Scientist: How can a binder cover exposed hydrophobic side chains on a protein surface while also accommodating the charged groups beside them? That is the problem at this site on a putative Se/S carrier protein-like domain-containing protein from Bacillota. The binder is a nanobody.

The target sequence is: MLSCVITFPSVYHAFRAKKILRENGILAELIPVPRELSASCEGLAAQVAEHEVDRAVEVLGAKGIAMLQKGVKLIQAY

The starting nanobody is: EVQLVESGGGLVQAGGSLRLFCAASGFTVSDYPVAWLRQAPGKRREWVALINDEGETVYADSVKDRFTISRDNAKNTVSLQMNSLKPEDTAIYFCARYTRDNNPLWGQGTQVTVSS

Predicted structure:
Amino acid sequence: MLSCVITFPSVYHAFRAKKILRENGILAELIPVPRELSASCEGLAAQVAEHEVDRAVEVLGAKGIAMLQKGVKLIQAY
Amino acid sequence: EVQLVESGGGLVQAGGSLRLFCAASGFTVSDYPVAWLRQAPGKRREWVALINDEGETVYADSVKDRFTISRDNAKNTVSLQMNSLKPEDTAIYFCARYTRDNNPLWGQGTQVTVSS
């Protein structure tokens, strides 16, 4: 159940972020940046569980990974 | 100088299959992340699948397990195998190359129409 996203400046950042999160025991899936979150609509977001998103942001920040939006809740009820 | 040209689009019946090709010129396709996106009439463009420079892939949930992105370095192409097609897959399909500056190069698109 992955319900929050972290967004990045590039697809390169997103792939590295997923690898770092996996190495730290955090499940993340890469998805296109949701349209409601992207003025430019170009890139990937890391989708993580709501209960892990604060830790995910902390881990990525400690590793120096640039992030744009740091844990936005998705409403993907459909 | 640098270009992407999509091909392989057409009309196909629901449940059918189609393979799209994205031919790159002016750069080596395996050096960059390359994605397929699509735009249906009256809708915003959405990405479909991406393969990065290390061969890792990402898929939109709506196409997962039905579409496969792959790369042919000898032909300098990226392709999209589309199986179990649904009318909802009808769209113009574009390929895009990404750079570290996140400034994608776009092709002109190829039409895919899935009839019921």

Colleague: Every structure and binding outcome here is computed, and none comes from an assay. Mutations are always in the nanobody, and numbering runs sequentially along each chain, with no antibody scheme.

Scientist: After the Val58Asn mutation in CDR2, does binding to the target go down?

Colleague: Yes, predicted binding goes down. Valine rests against the target's Phe15, Leu30 and Leu44, whereas the mutant has no reliably placed complex. A polar amide probably suits that hydrophobic patch poorly.

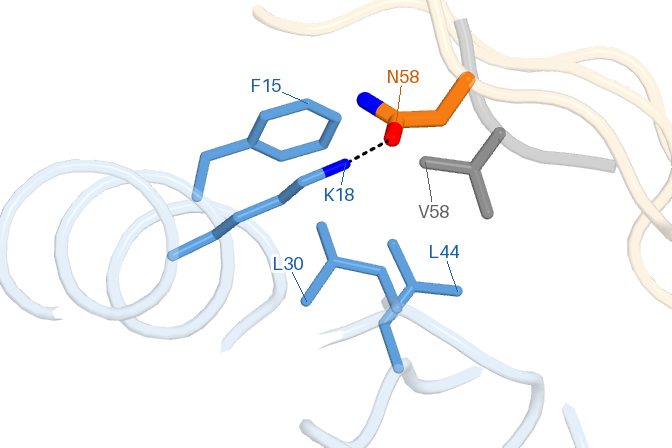
Val58Asn near target Phe15, Leu30 and Leu44, with the old side chain gray, the new one orange and target residues blue. Only one of the repeated predictions is pictured each time, with dashes for its possible hydrogen bonds; a bond that most other predictions lack is treated as absent in the text.

Scientist: With Leu50Glu, also in CDR2, is binding tightened or loosened?

Colleague: Greatly loosened, by the look of the prediction. Leucine covers the target's Val11 and Phe15. The mutant's position is uncertain, but burying a carboxylate against those nonpolar groups would likely be costly.

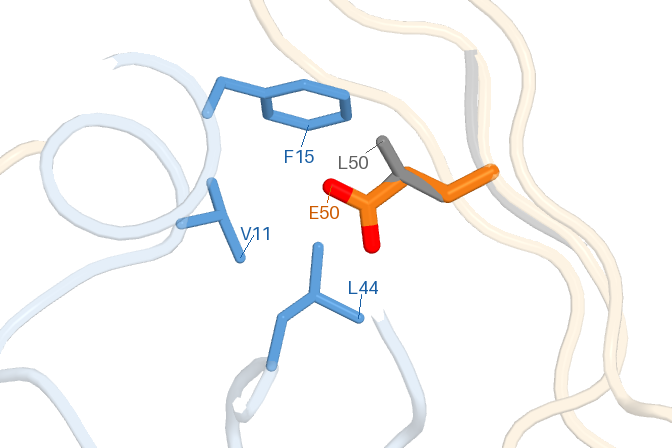
Leu50Glu laid onto the earlier design's pose, with target Val11, Phe15 and Leu44.

Scientist: Is complex formation favoured or disfavoured by Asn102Asp in CDR3?

Colleague: Neither; predicted formation is about the same. Asparagine hydrogen-bonds to the backbone of target Pro9 and lies against Ser10, while aspartate only grazes them. A new contact between binder Leu37 and target Glu42 may compensate. The starting design stays.

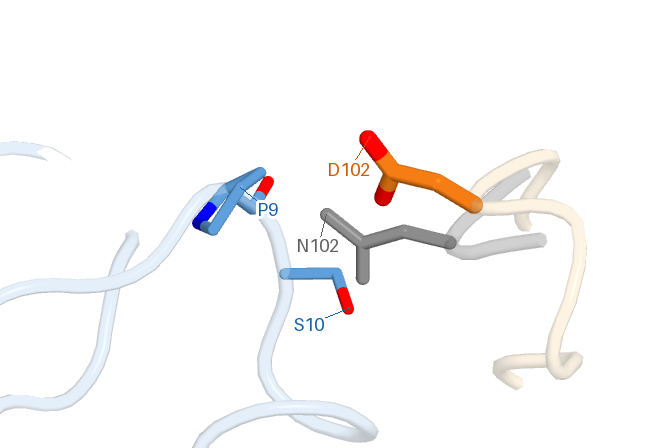
Asn102Asp beside target Pro9 and Ser10, with the old binder laid onto the new pose.

Scientist: After Pro33Tyr in CDR1 together with Tyr98Met in CDR3, does binding go down?

Colleague: No, it is predicted to go up, and both are carried forward. Tyr33 keeps proline's contacts with target Val11 and Tyr12 and also reaches Phe15. Met98 retains the contact with target Val11 and adds Glu42. Both new residues hydrogen-bond through their backbones to target Tyr12, and binder Leu37 and Arg45 settle against target Cys41. Fuller coverage may explain the gain, but neither mutation can be credited alone.

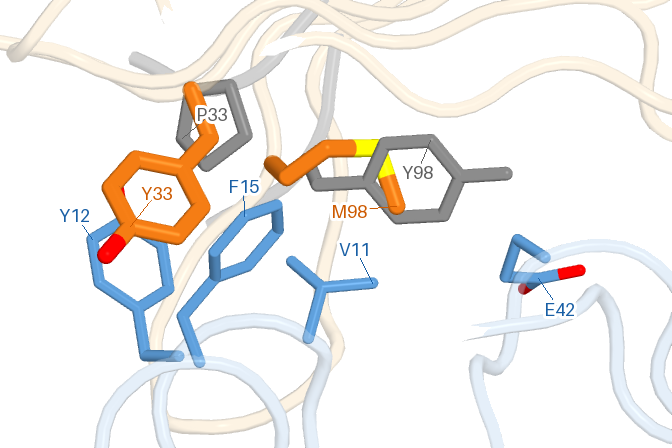
Pro33Tyr and Tyr98Met with target Val11, Tyr12, Phe15 and Glu42.

Scientist: With Asn102Gly added to that design, is binding tightened or loosened?

Colleague: Loosened, in the model. Asparagine now only brushes target Pro9 and Glu42, but glycine makes no lasting contact, and the backbone of binder Arg45 loses its hydrogen bond to target Arg35. Glycine may leave CDR3 too flexible.

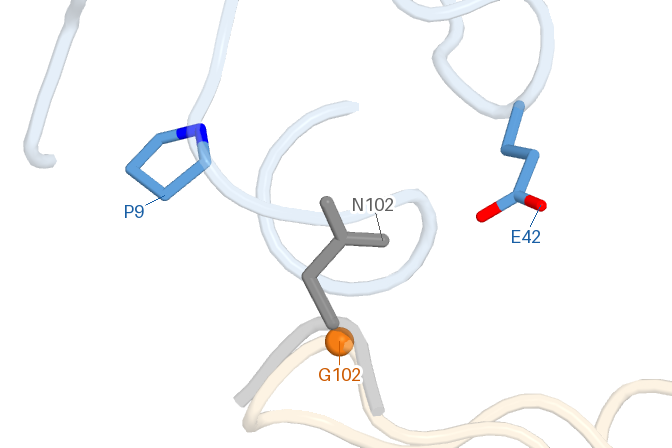
Asn102Gly with target Pro9 and Glu42.

Scientist: Is complex formation favoured or disfavoured by Tyr32Val in CDR1?

Colleague: Favoured, as computed, so this becomes the best design so far. Both side chains merely skim target Tyr12, and the contacts do not explain the improvement.

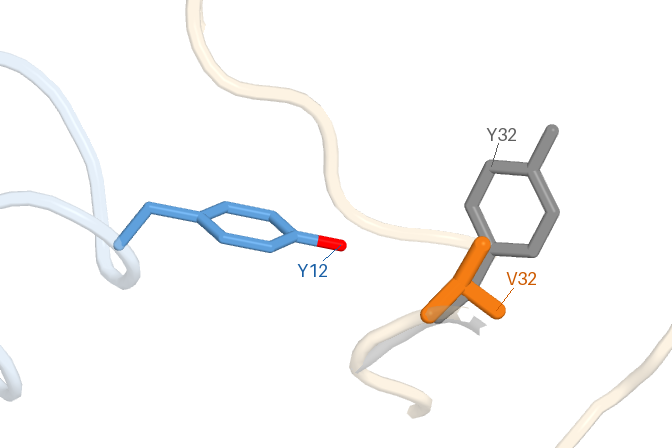
Tyr32Val beside target Tyr12.

Scientist: After Tyr33Phe and Asn102Phe together, does binding go down?

Colleague: Yes, predicted binding falls sharply. Phe33 preserves tyrosine's contacts, including the backbone hydrogen bond. Phe102 presses on target Pro9, where asparagine lightly touches Pro9, Ser10 and Glu42. Either the missing hydroxyl or the added bulk in CDR3 could be responsible, and this mutant cannot separate them.

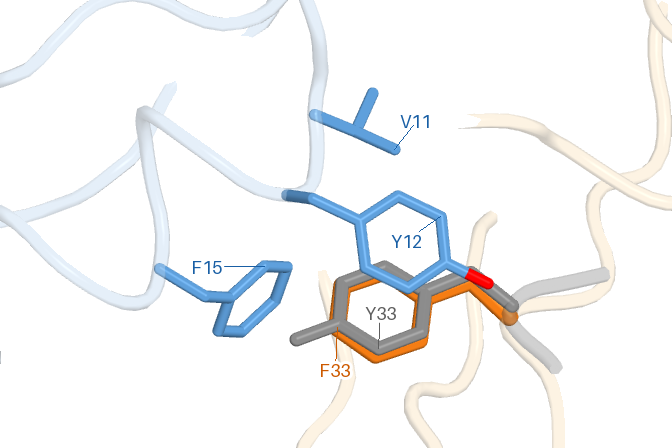
Tyr33Phe with target Val11, Tyr12 and Phe15.

Scientist: With Tyr59Ala in CDR2, is binding tightened or loosened?

Colleague: Loosened, according to the prediction. Tyrosine only grazes target Pro32, and alanine has no stable contact. However, binder Trp47 also comes off target Val11, and binder Val58 off target Leu44. The tyrosine may therefore support neighbours that do the packing.

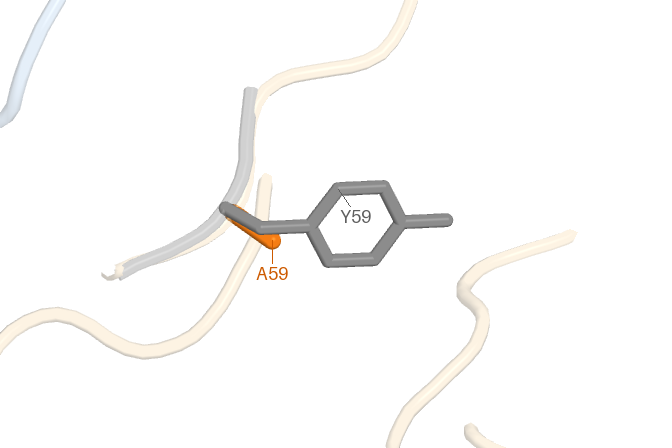
Tyr59Ala, with no target residue close enough to be drawn.

Scientist: Is complex formation favoured or disfavoured by Tyr33Leu?

Colleague: Strongly disfavoured, in the model. Leucine still meets target Val11 and Phe15, but loses both the packing and the backbone hydrogen bond with Tyr12. Binder Leu37 also leaves target Cys41. Hydrophobicity alone seems insufficient here, and tyrosine's reach and flat shape probably matter.

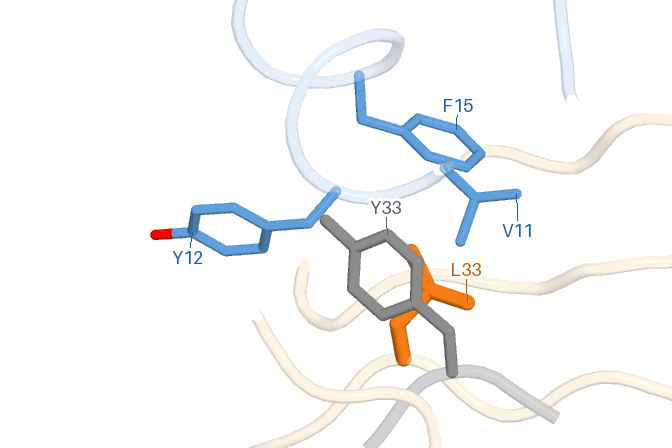
Tyr33Leu with target Val11, Tyr12 and Phe15.

Scientist: After Met98Leu in CDR3, does binding go down?

Colleague: Yes, it is predicted to drop steeply. Methionine lies against target Val11 and Glu42, with its backbone bonded to Tyr12, while leucine yields no dependable arrangement. The two are similar in size, so the site may prefer a flexible, unbranched chain.

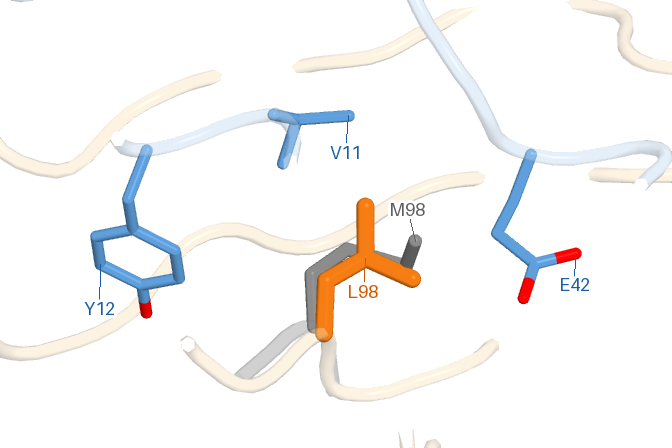
Met98Leu with target Val11, Tyr12 and Glu42.

Scientist: With Leu50Thr in CDR2 and Arg100Ile in CDR3, is binding tightened or loosened?

Colleague: Much loosened, as computed. In the best design so far, Leu50 covers target Val11 and Phe15, and Arg100 rests on target Tyr12. The mutant cannot be placed with confidence. Both replacements are shorter and branch near the backbone, which might spoil the fit, but their effects are not separable.

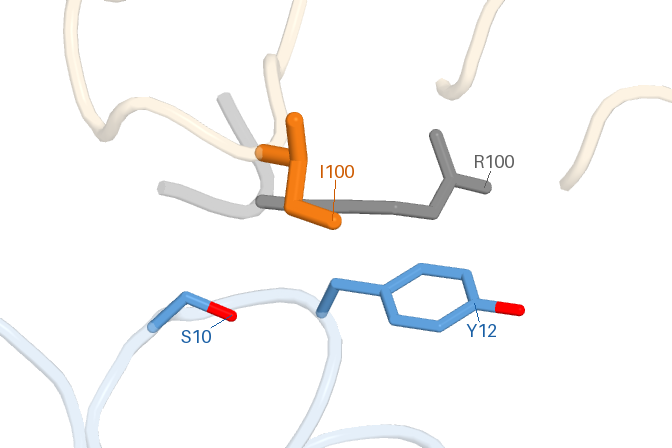
Arg100Ile with target Ser10 and Tyr12.

Scientist: Is complex formation favoured or disfavoured by Tyr59Phe in CDR2 with Pro104Ala in CDR3?

Colleague: Disfavoured, in the prediction. Phenylalanine skims target Pro32 just as tyrosine does, while alanine gives up proline's light touch on target Glu42. The cost could come from the lost hydroxyl or from a less rigid CDR3, and it cannot be assigned to either mutation alone.

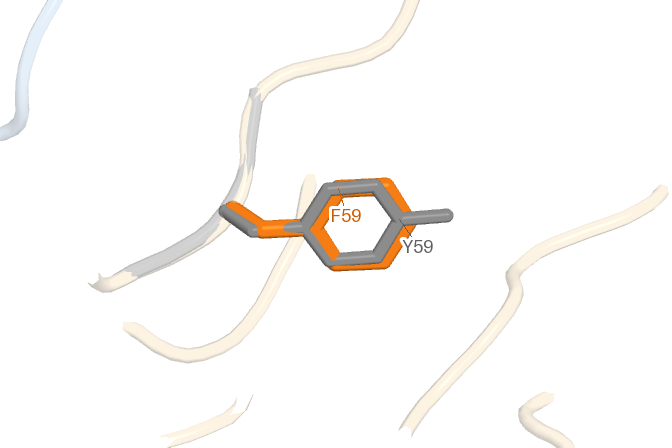
Tyr59Phe, with no target residue near enough to be drawn.

Scientist: After Val58Thr, does binding go down?

Colleague: Yes, predicted binding goes down a long way, and no trustworthy bound geometry remains. Threonine has nearly valine's shape but exchanges a methyl for a hydroxyl. Together with the asparagine mutant, this suggests that the patch valine covers, target Phe15, Leu30 and Leu44, needs a nonpolar partner.

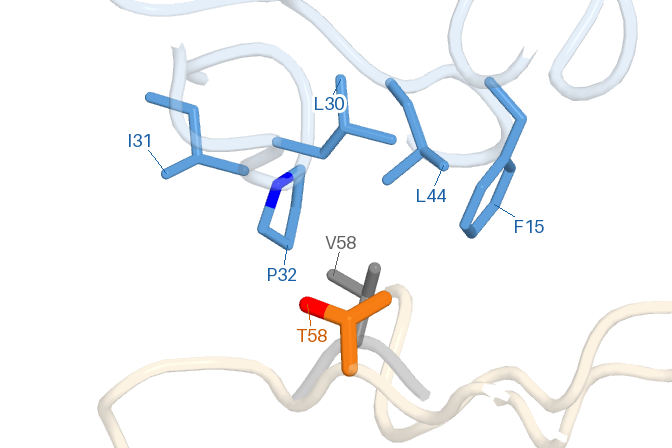
Val58Thr laid onto the earlier design's pose, with target Phe15, Leu30, Pro32 and Leu44.

Scientist: With Asn52Tyr and Tyr59Ile, both in CDR2, is binding tightened or loosened?

Colleague: Greatly loosened, in the model. Tyr52 keeps asparagine's contact with target Phe15, hydrogen-bonds to that residue's backbone and reaches Lys19, while Ile59 loses the slight contact with target Pro32. The nanobody shifts, so that its Trp47 meets target Phe15, its Val58 meets target Lys18, and its Glu56 forms a salt bridge with target Lys19. Meanwhile binder Tyr33 loses target Val11 and its backbone bond to Tyr12, and binder Leu37 leaves target Cys41. The new contacts apparently fail to repay those losses, though either mutation could cause the shift.

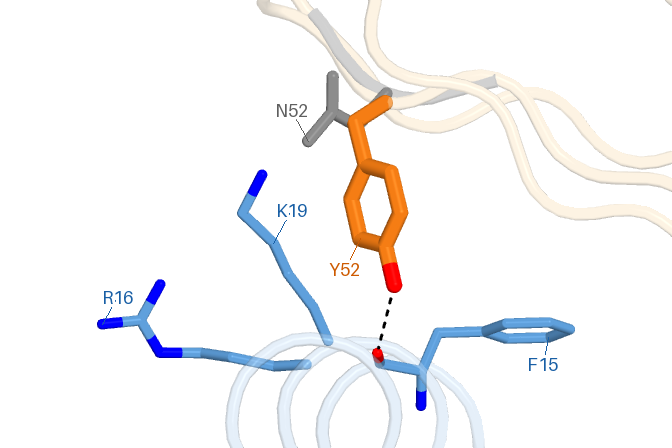
Asn52Tyr with target Phe15, Arg16 and Lys19, and the old binder laid onto the new pose.

Scientist: Is complex formation favoured or disfavoured by Arg100Leu?

Colleague: Heavily disfavoured, as computed. Arginine lies against target Tyr12, whereas the leucine mutant finds no reliable placement. A long chain with a charged tip can rest on an aromatic ring while keeping its end in water, and leucine may be too short or too greasy for that role.

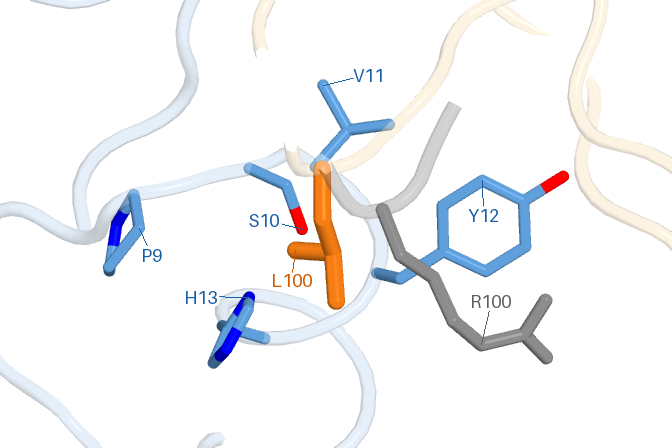
Arg100Leu laid onto the earlier design's pose, with target Ser10, Tyr12 and His13.

Scientist: After Arg100Glu, does binding go down?

Colleague: Yes, it is predicted to go down, though less than with leucine. Glutamate stays on target Tyr12 and adds a contact with His13, a salt bridge with Arg16 and a hydrogen bond from its own backbone to Ser10. Elsewhere, binder Leu37 loses target Cys41 and binder Trp47 loses target Val11. That lost packing may outweigh the polar gains.

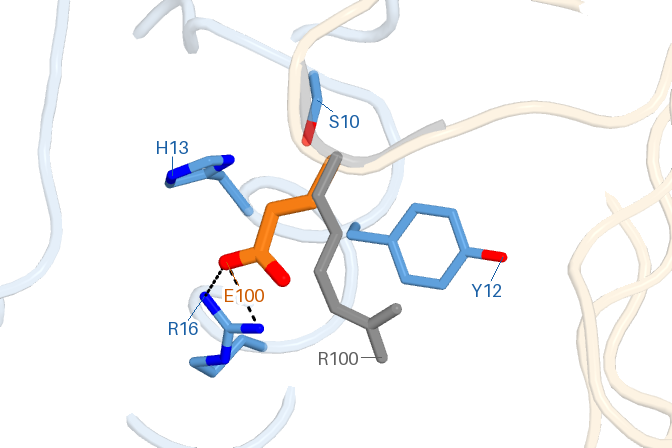
Arg100Glu with target Ser10, Tyr12, His13 and Arg16.

Scientist: With Glu54Trp in CDR2, is binding tightened or loosened?

Colleague: Much loosened, by the look of the prediction. Neither side chain holds a lasting contact with the target. Binder Trp47 gains a hydrogen bond to the backbone of target Glu42 and comes off Val11. The effect is presumably indirect, and the contacts do not account well for its size.

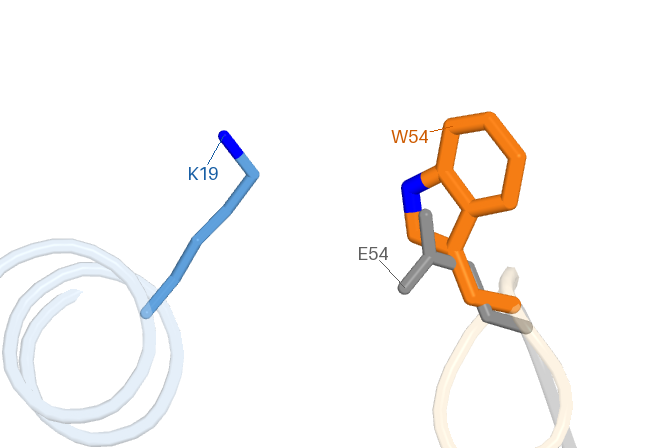
Glu54Trp with target Lys19.

Scientist: Is complex formation favoured or disfavoured by Pro104His in CDR3?

Colleague: Favoured, in the model, and the mutation is kept. Where proline only brushes target Glu42, histidine lies against it and hydrogen-bonds to it. Binder Arg45 also gains a salt bridge with that glutamate, and binder Asn102 regains its hydrogen bond to the backbone of target Pro9. A carboxylate at an interface gives up some of its water, so supplying polar partners probably helps.

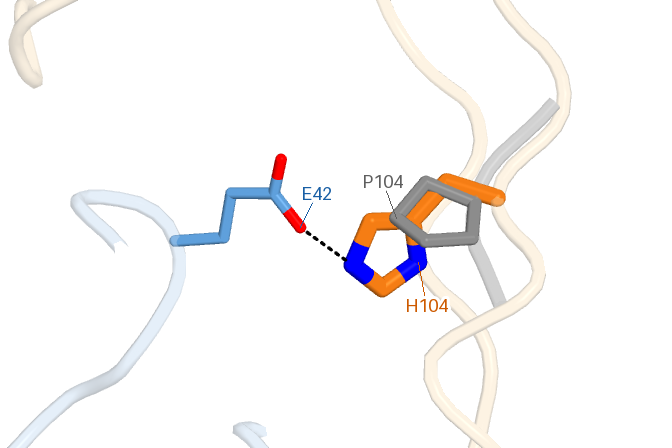
Pro104His with target Glu42.

Scientist: Which design is best overall?

Colleague: The one carrying Tyr32Val, Pro33Tyr, Tyr98Met and Pro104His. It is predicted to bind far better than the starting nanobody, with a confidently modelled interface.

Its sequence is: EVQLVESGGGLVQAGGSLRLFCAASGFTVSDVYVAWLRQAPGKRREWVALINDEGETVYADSVKDRFTISRDNAKNTVSLQMNSLKPEDTAIYFCARMTRDNNHLWGQGTQVTVSS

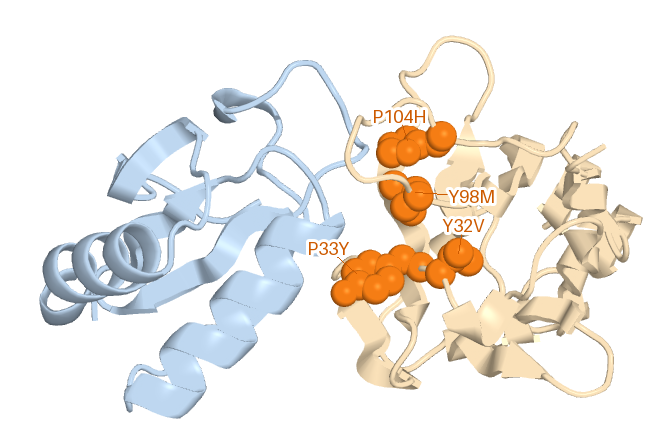
The whole final complex, with the target pale blue, the binder pale orange and the side chains that differ from the start as orange spheres.

Scientist: What does this target want from a binder?

Colleague: The predictions favour close, largely nonpolar coverage of target Val11, Phe15, Leu30 and Leu44. In the nanobody, that means tyrosine at 33, tryptophan at 47, leucine at 50, valine at 58 and a flexible methionine at 98. Target Tyr12 takes hydrogen bonds with the backbones of binder residues 33 and 98, with the long chain of Arg100 alongside. Target Glu42 is best served by polar partners, here His104 and framework Arg45. At the binder's edges, the models prefer valine to tyrosine at 32, and favour keeping Tyr59, Glu54 and a small polar residue at 102.

They disfavour polar groups at 50 and 58, leucine at 33, 98 or 100, and new peripheral contacts that come at the expense of the packing on target Val11 and Cys41.